# Fitting a helical minibinder to the strands of a CARDB domain

An isoleucine, flanked by basic side chains, sits on a strand of the CARDB domain-containing protein from Paenibacillus. A 79-residue minibinder lays its third and fourth helices across this surface. Nothing here was measured: the structures are computed, and every statement about binding is inferred from them.

Target sequence: MGFSSNSETAGATTTNTSTSRTFSTGPLENAANNRSTSVIAKVLNNGTGQVKAEVSVFRLNGKKKLITRDSVTLAPGSSDFLSVNLNRNVLQFEVEIKITGRSALLGVFGKTAGGNLNPTHRVLNSEFTRVIRRKSSRTR

Starting binder: DELIRRLIELLKERGFRGEARRLYRAAERAEASGSRKELLQEALIILDRAARRRPNDAELQQAIDDAQDALFEVDDAED

Each mutant is compared with the template, the best design so far. Replacements are always in the binder, and target residues are marked as such.

## The end of helix 4

What happens with F72→W/E78→D, both on helix 4? The mutant is predicted to bind far more weakly. In the template, F72 rests against target R59, I67, N89 and V90, and E78 forms a salt bridge with target K65. The mutant has no reliable placement, so a crowded tryptophan or an aspartate of shorter reach are only possible explanations.

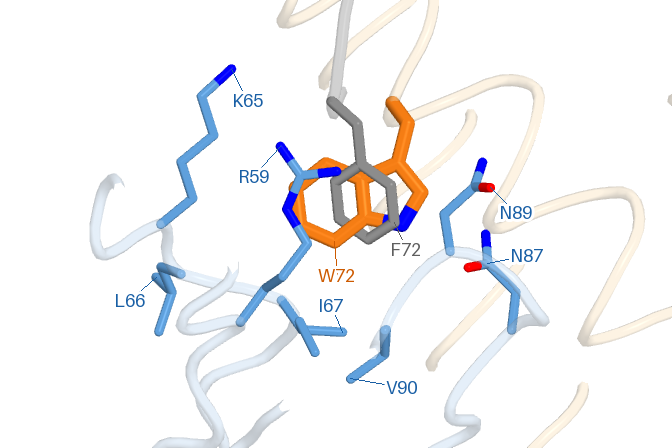
F72→W near target R59, I67, N89 and V90, with the old side chain gray, the new one orange and the target blue. Each close-up shows one of several predicted models, with close polar atoms joined by dashes; the text follows the consensus of the predictions, so the two can differ.

And Q41→N/D79→E, on helix 3 and the tail? Predicted binding is essentially unchanged. Both amides only graze the target around L66. E79 gives up the salt bridges D79 made with target K63 and K65, suggesting that these contribute little.

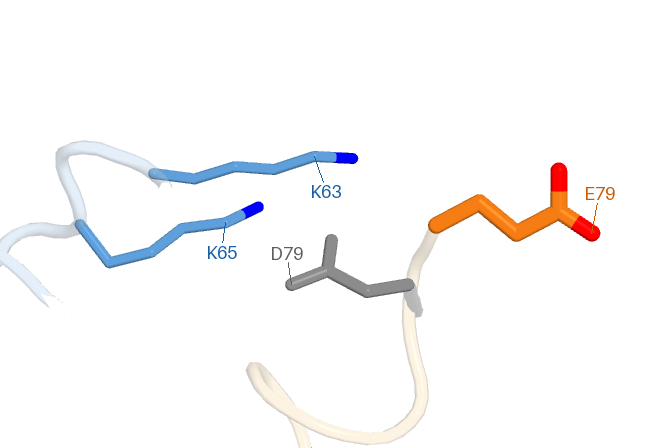
D79→E beside target K63 and K65.

## Helix 3 and the middle of helix 4

How does helix 3 take I45→L/R49→F/R52→T? Binding is predicted to be much weaker. L45 leans on target M1 and D70, but F49 loses the salt bridge to target D70. T52 loses both the salt bridge to target D80 and the contacts with target F81. Binder Q68 also leaves target I67. The uncharged side chains apparently offer too little in exchange.

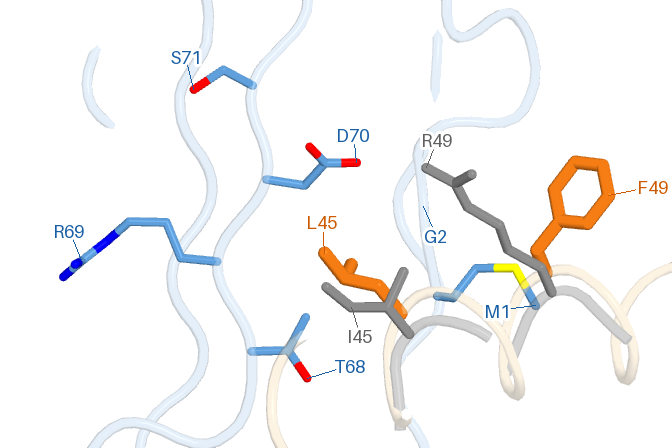
I45→L/R49→F near target M1, T68, R69 and D70.

What about D48→Y/Q68→R, one on each helix? This pair is predicted to bind much more weakly. D48 only brushed the target, whereas Q68 lay against target I67 and hydrogen-bonded to the backbone of target N85 and N87. Arginine may fit that spot poorly, but the mutant's position is too uncertain to tell.

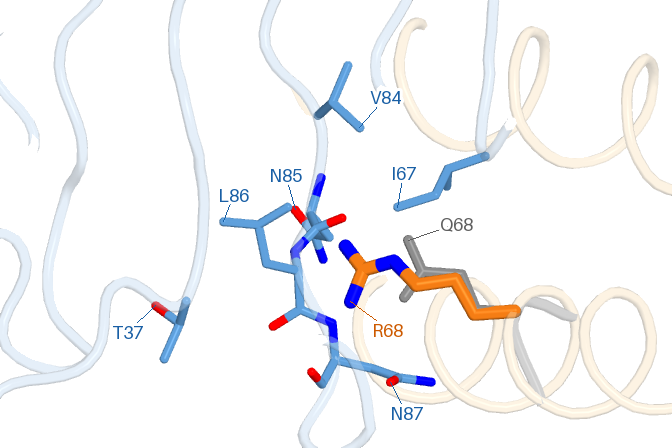
Q68→R, overlaid on the template's pose, near target I67, N85 and N87.

Does D48→E/F72→A change things? Yes, it is predicted to bind far more weakly, and no dependable complex emerges. Glutamate keeps the charge at a light contact, while alanine removes the ring covering target I67 and V90, making it the likelier cause.

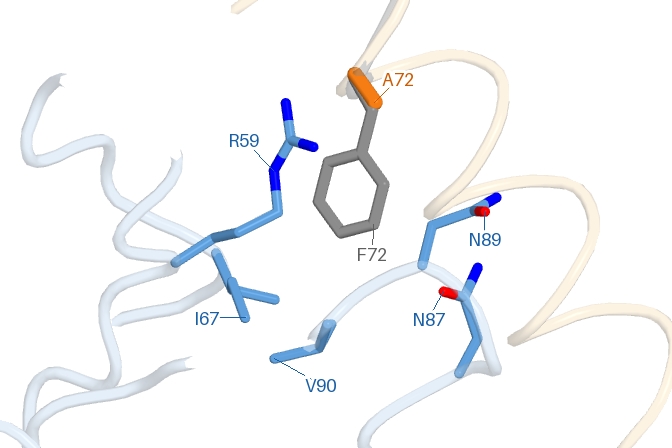
F72→A, overlaid on the template's pose, near target R59, I67 and V90.

Where does R52→Q/D69→H lead? It leads to much weaker predicted binding, with no settled pose. Glutamine cannot keep the salt bridge to target D80. On helix 4, D69 hydrogen-bonded to target N87 and N89 and paired with target R88, and histidine lacks its negative charge. Either change could matter.

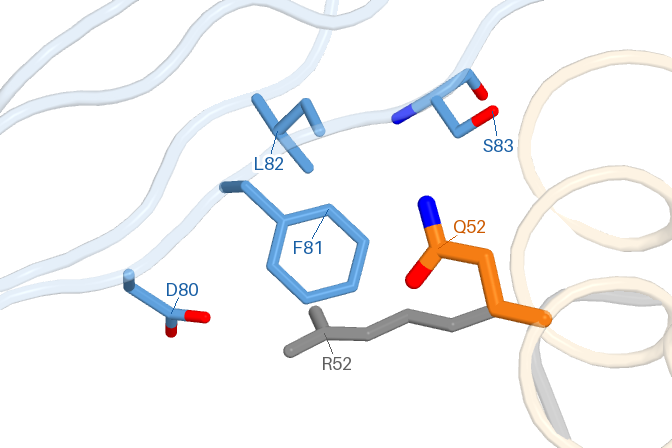
R52→Q, overlaid on the template's pose, near target D80 and F81.

Suppose the replacements are Q41→F/F72→Q? The mutant is predicted to bind far more weakly and cannot be placed with confidence. A ring at peripheral position 41 evidently does not compensate, and a polar amide at 72 is plausibly a poor cover for target I67 and V90.

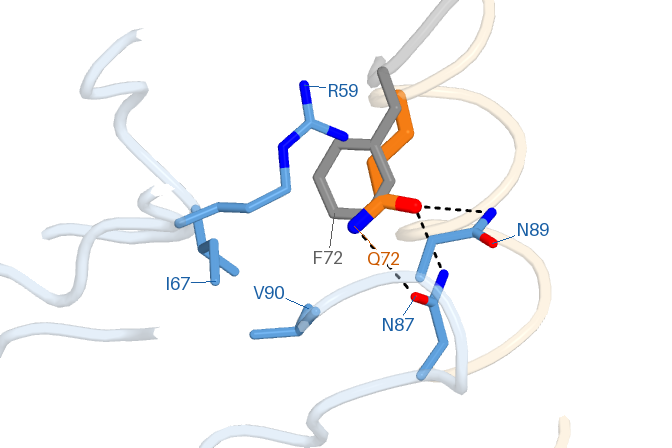
F72→Q near target R59, I67, N89 and V90.

What comes of Q41→W/L44→F/Q68→R? Predicted binding falls steeply, and the pose is unresolved. Q41 and L44 on helix 3 only skimmed target L66 to T68, so large rings may crowd that strand. Q68→R recurs here, again without being isolated.

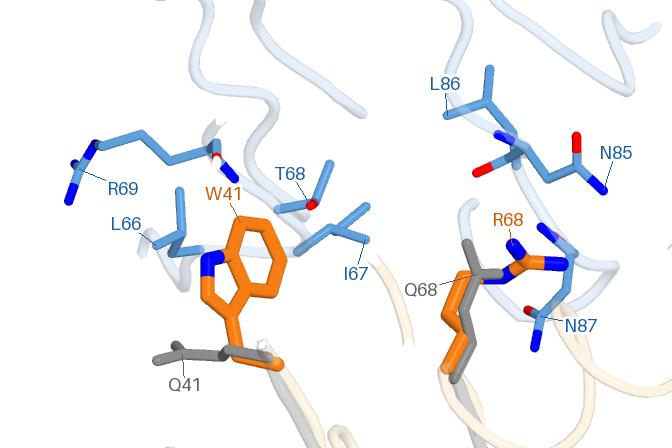
Q68→R/Q41→W, overlaid on the template's pose, near target L66, I67, N85 and N87.

How does D69→A/D79→Q fare? It is predicted to bind much more weakly, with no trustworthy pose. Since the tail's salt bridges seemed dispensable earlier, suspicion falls on alanine at 69, which has no side-chain group to bond with target N87 and N89.

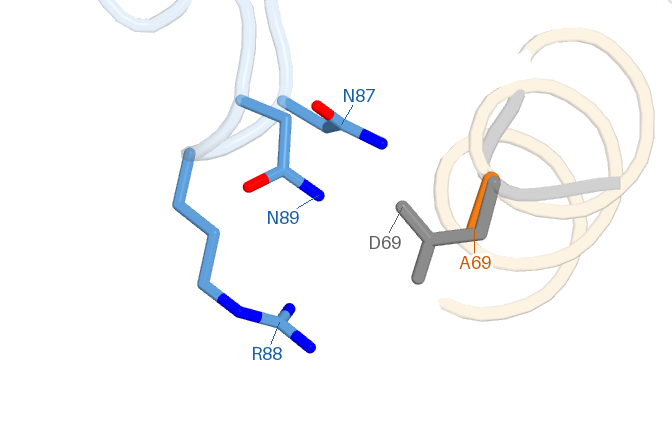
D69→A, overlaid on the template's pose, near target N87, R88 and N89.

## Along the target's strands

What follows from D48→N/R52→M/D75→Q, spanning both helices? The mutant is predicted to bind more tightly and becomes the template. M52 trades arginine's polar bonds for packing along target F81, L82 and S83, a job that suits a flexible nonpolar chain. Q75 still lies against target K65, as D75 did, and adds hydrogen bonds to target R59 and the backbone of target L66. N48 remains a light contact, while binder R49 gains a bond to the backbone of target S71. The credit cannot be divided among the replacements.

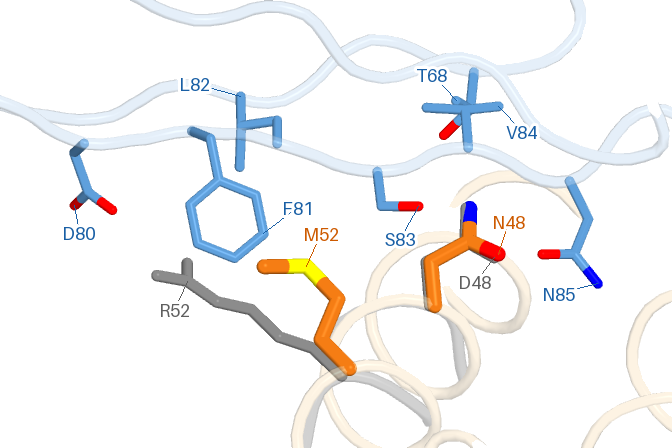
R52→M/D48→N along target F81 to N85.

What does this template make of I45→F/D65→E/L71→F? The result is predicted to bind far more weakly. F45 meets target D70 and F71 still touches target I67. On helix 4, however, E65 loses D65's backbone hydrogen bond with target N87, and binder Q68 slips off target I67. The larger side chains may disturb how the helices sit.

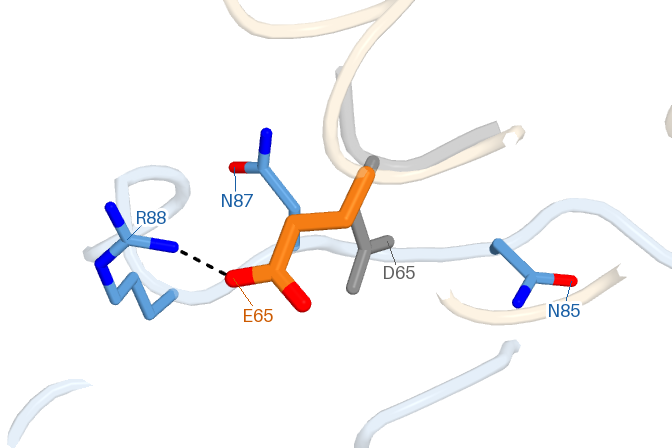
D65→E near target N85, N87 and R88.

And I45→H/L71→Y/Q75→Y? Much weaker binding is predicted. H45 meets target D70, and Y71 swaps packing on target I67 for a bond to the backbone of target L66. Y75 stays on target K65 but loses glutamine's hydrogen bonds. Binder Q68 again leaves target I67, hinting that rings fit poorly along this strand.

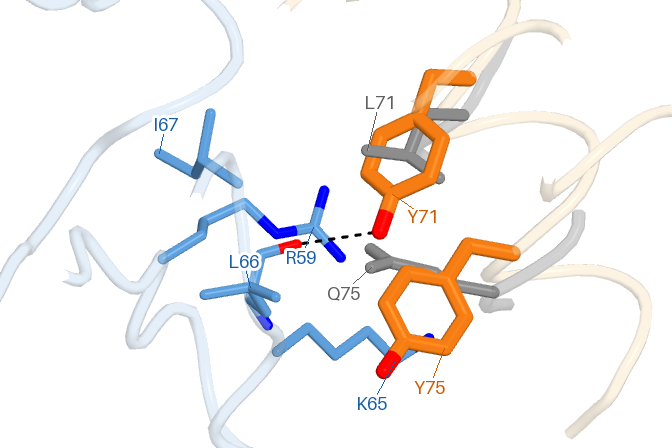
Q75→Y/L71→Y near target R59, K65, L66 and I67.

## The rim and the asparagine patch

What is the effect of K37→I/E78→Q, on helices 3 and 4? Predicted binding stays about level, and the template is kept. Neither position holds a steady target contact in this template or the mutant, which probably explains the indifference.

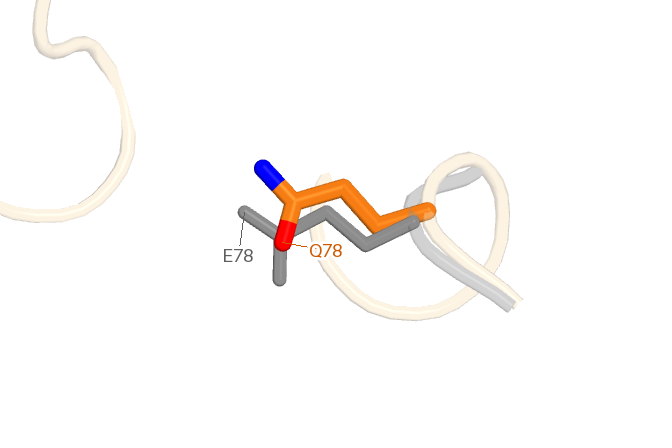
E78→Q, with no target residue close enough to draw.

How about A51→N/D65→S, again one per helix? This mutant is predicted to bind more tightly and takes over as the template. A51 had no steady contact, whereas N51 hydrogen-bonds to target N85, and binder Q61 releases that residue. The small S65 keeps the backbone bond with target N87. Binder I45 settles on target R69, and binder D69 loses its salt bridge with target R88. The new amide is a plausible contributor, though it is not tested alone.

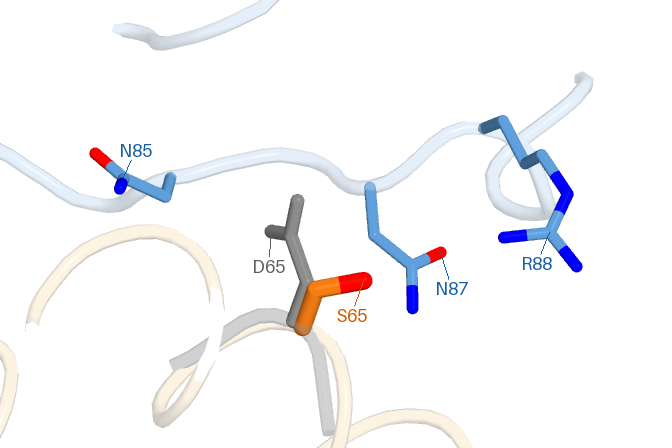
D65→S near target N85, N87 and R88.

What happens with N51→D/D69→E/F72→A? The mutant is predicted to bind far more weakly. D51 keeps the bond to target N85, and E69 exchanges target N87 for a salt bridge with target R59. A72 loses the ring's broad packing, and binder L71 comes off target I67. The uncovered nonpolar patch seems the likeliest cost.

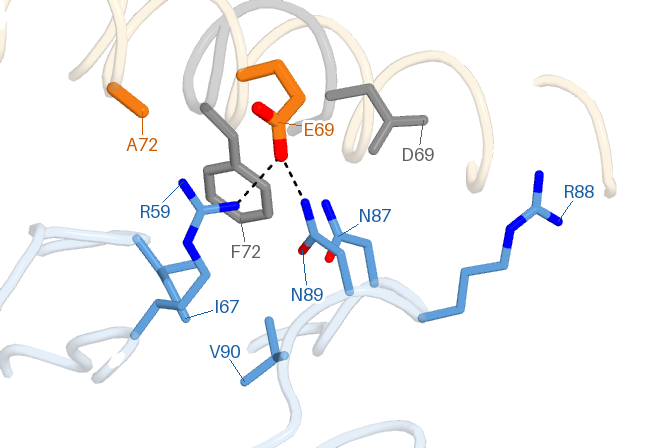
F72→A/D69→E near target R59, I67, N87, N89 and V90.

Where does D69→S/F72→D leave the design? It is predicted to bind much more weakly, and its placement is unclear. Serine may not reach target N87 and N89 as aspartate did. D72 could complement target R59, but would put a charge against nonpolar target I67 and V90.

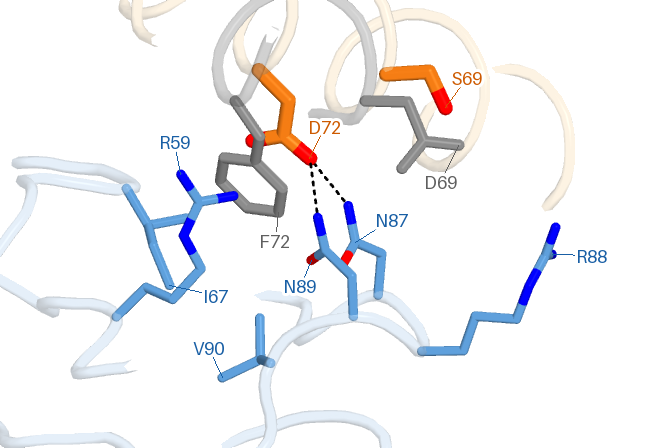
F72→D/D69→S near target R59, I67, N87, N89 and V90.

What of K37→I/R54→L, on helix 3 and the following loop? Predicted binding hardly moves, and the template stands. Neither position steadily touches the target before or after, so removing these charges appears to matter little.

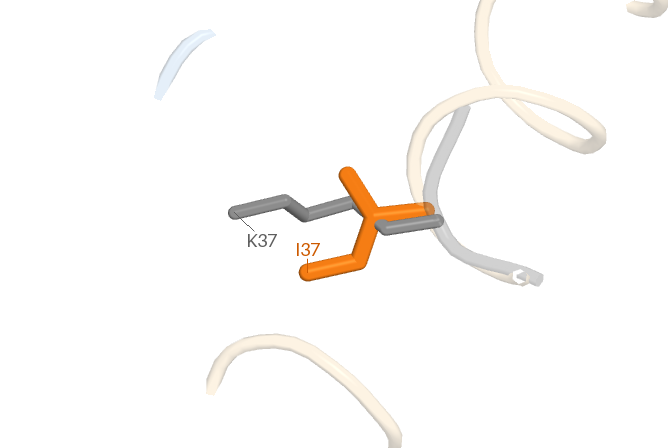
K37→I, with no target residue close enough to draw.

## What the target wants

The best design carries D48→N/A51→N/R52→M/D65→S/D75→Q. It is predicted to bind far more tightly than the start, with a confidently modelled interface.

Final binder: DELIRRLIELLKERGFRGEARRLYRAAERAEASGSRKELLQEALIILNRANMRRPNDAELQQAISDAQDALFEVQDAED

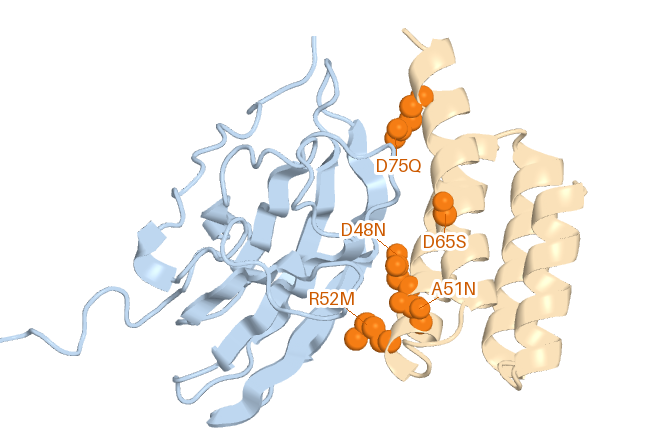
The final complex, with the target pale blue, the binder pale orange and the side chains that differ from the start as orange spheres.

On helix 4, the predictions favor phenylalanine at 72 and leucine at 71 over target I67, with the ring also reaching target V90 and R59. They favor glutamine at 68 and 75 for bonding to the target backbone, aspartate at 69 for target N87 and N89, and a small polar residue at 65.

On helix 3, they favor flexible, nonpolar methionine at 52 along target F81 to S83, asparagines at 48 and 51 beside target N85, and arginine at 49 opposite target D70. Binder positions 37, 54, 78 and 79 look more forgiving.

The predictions argue against replacing binder F72, Q68 or D69, and against adding rings along the contact face. Because every mutant combines replacements, these preferences for individual positions remain inferences.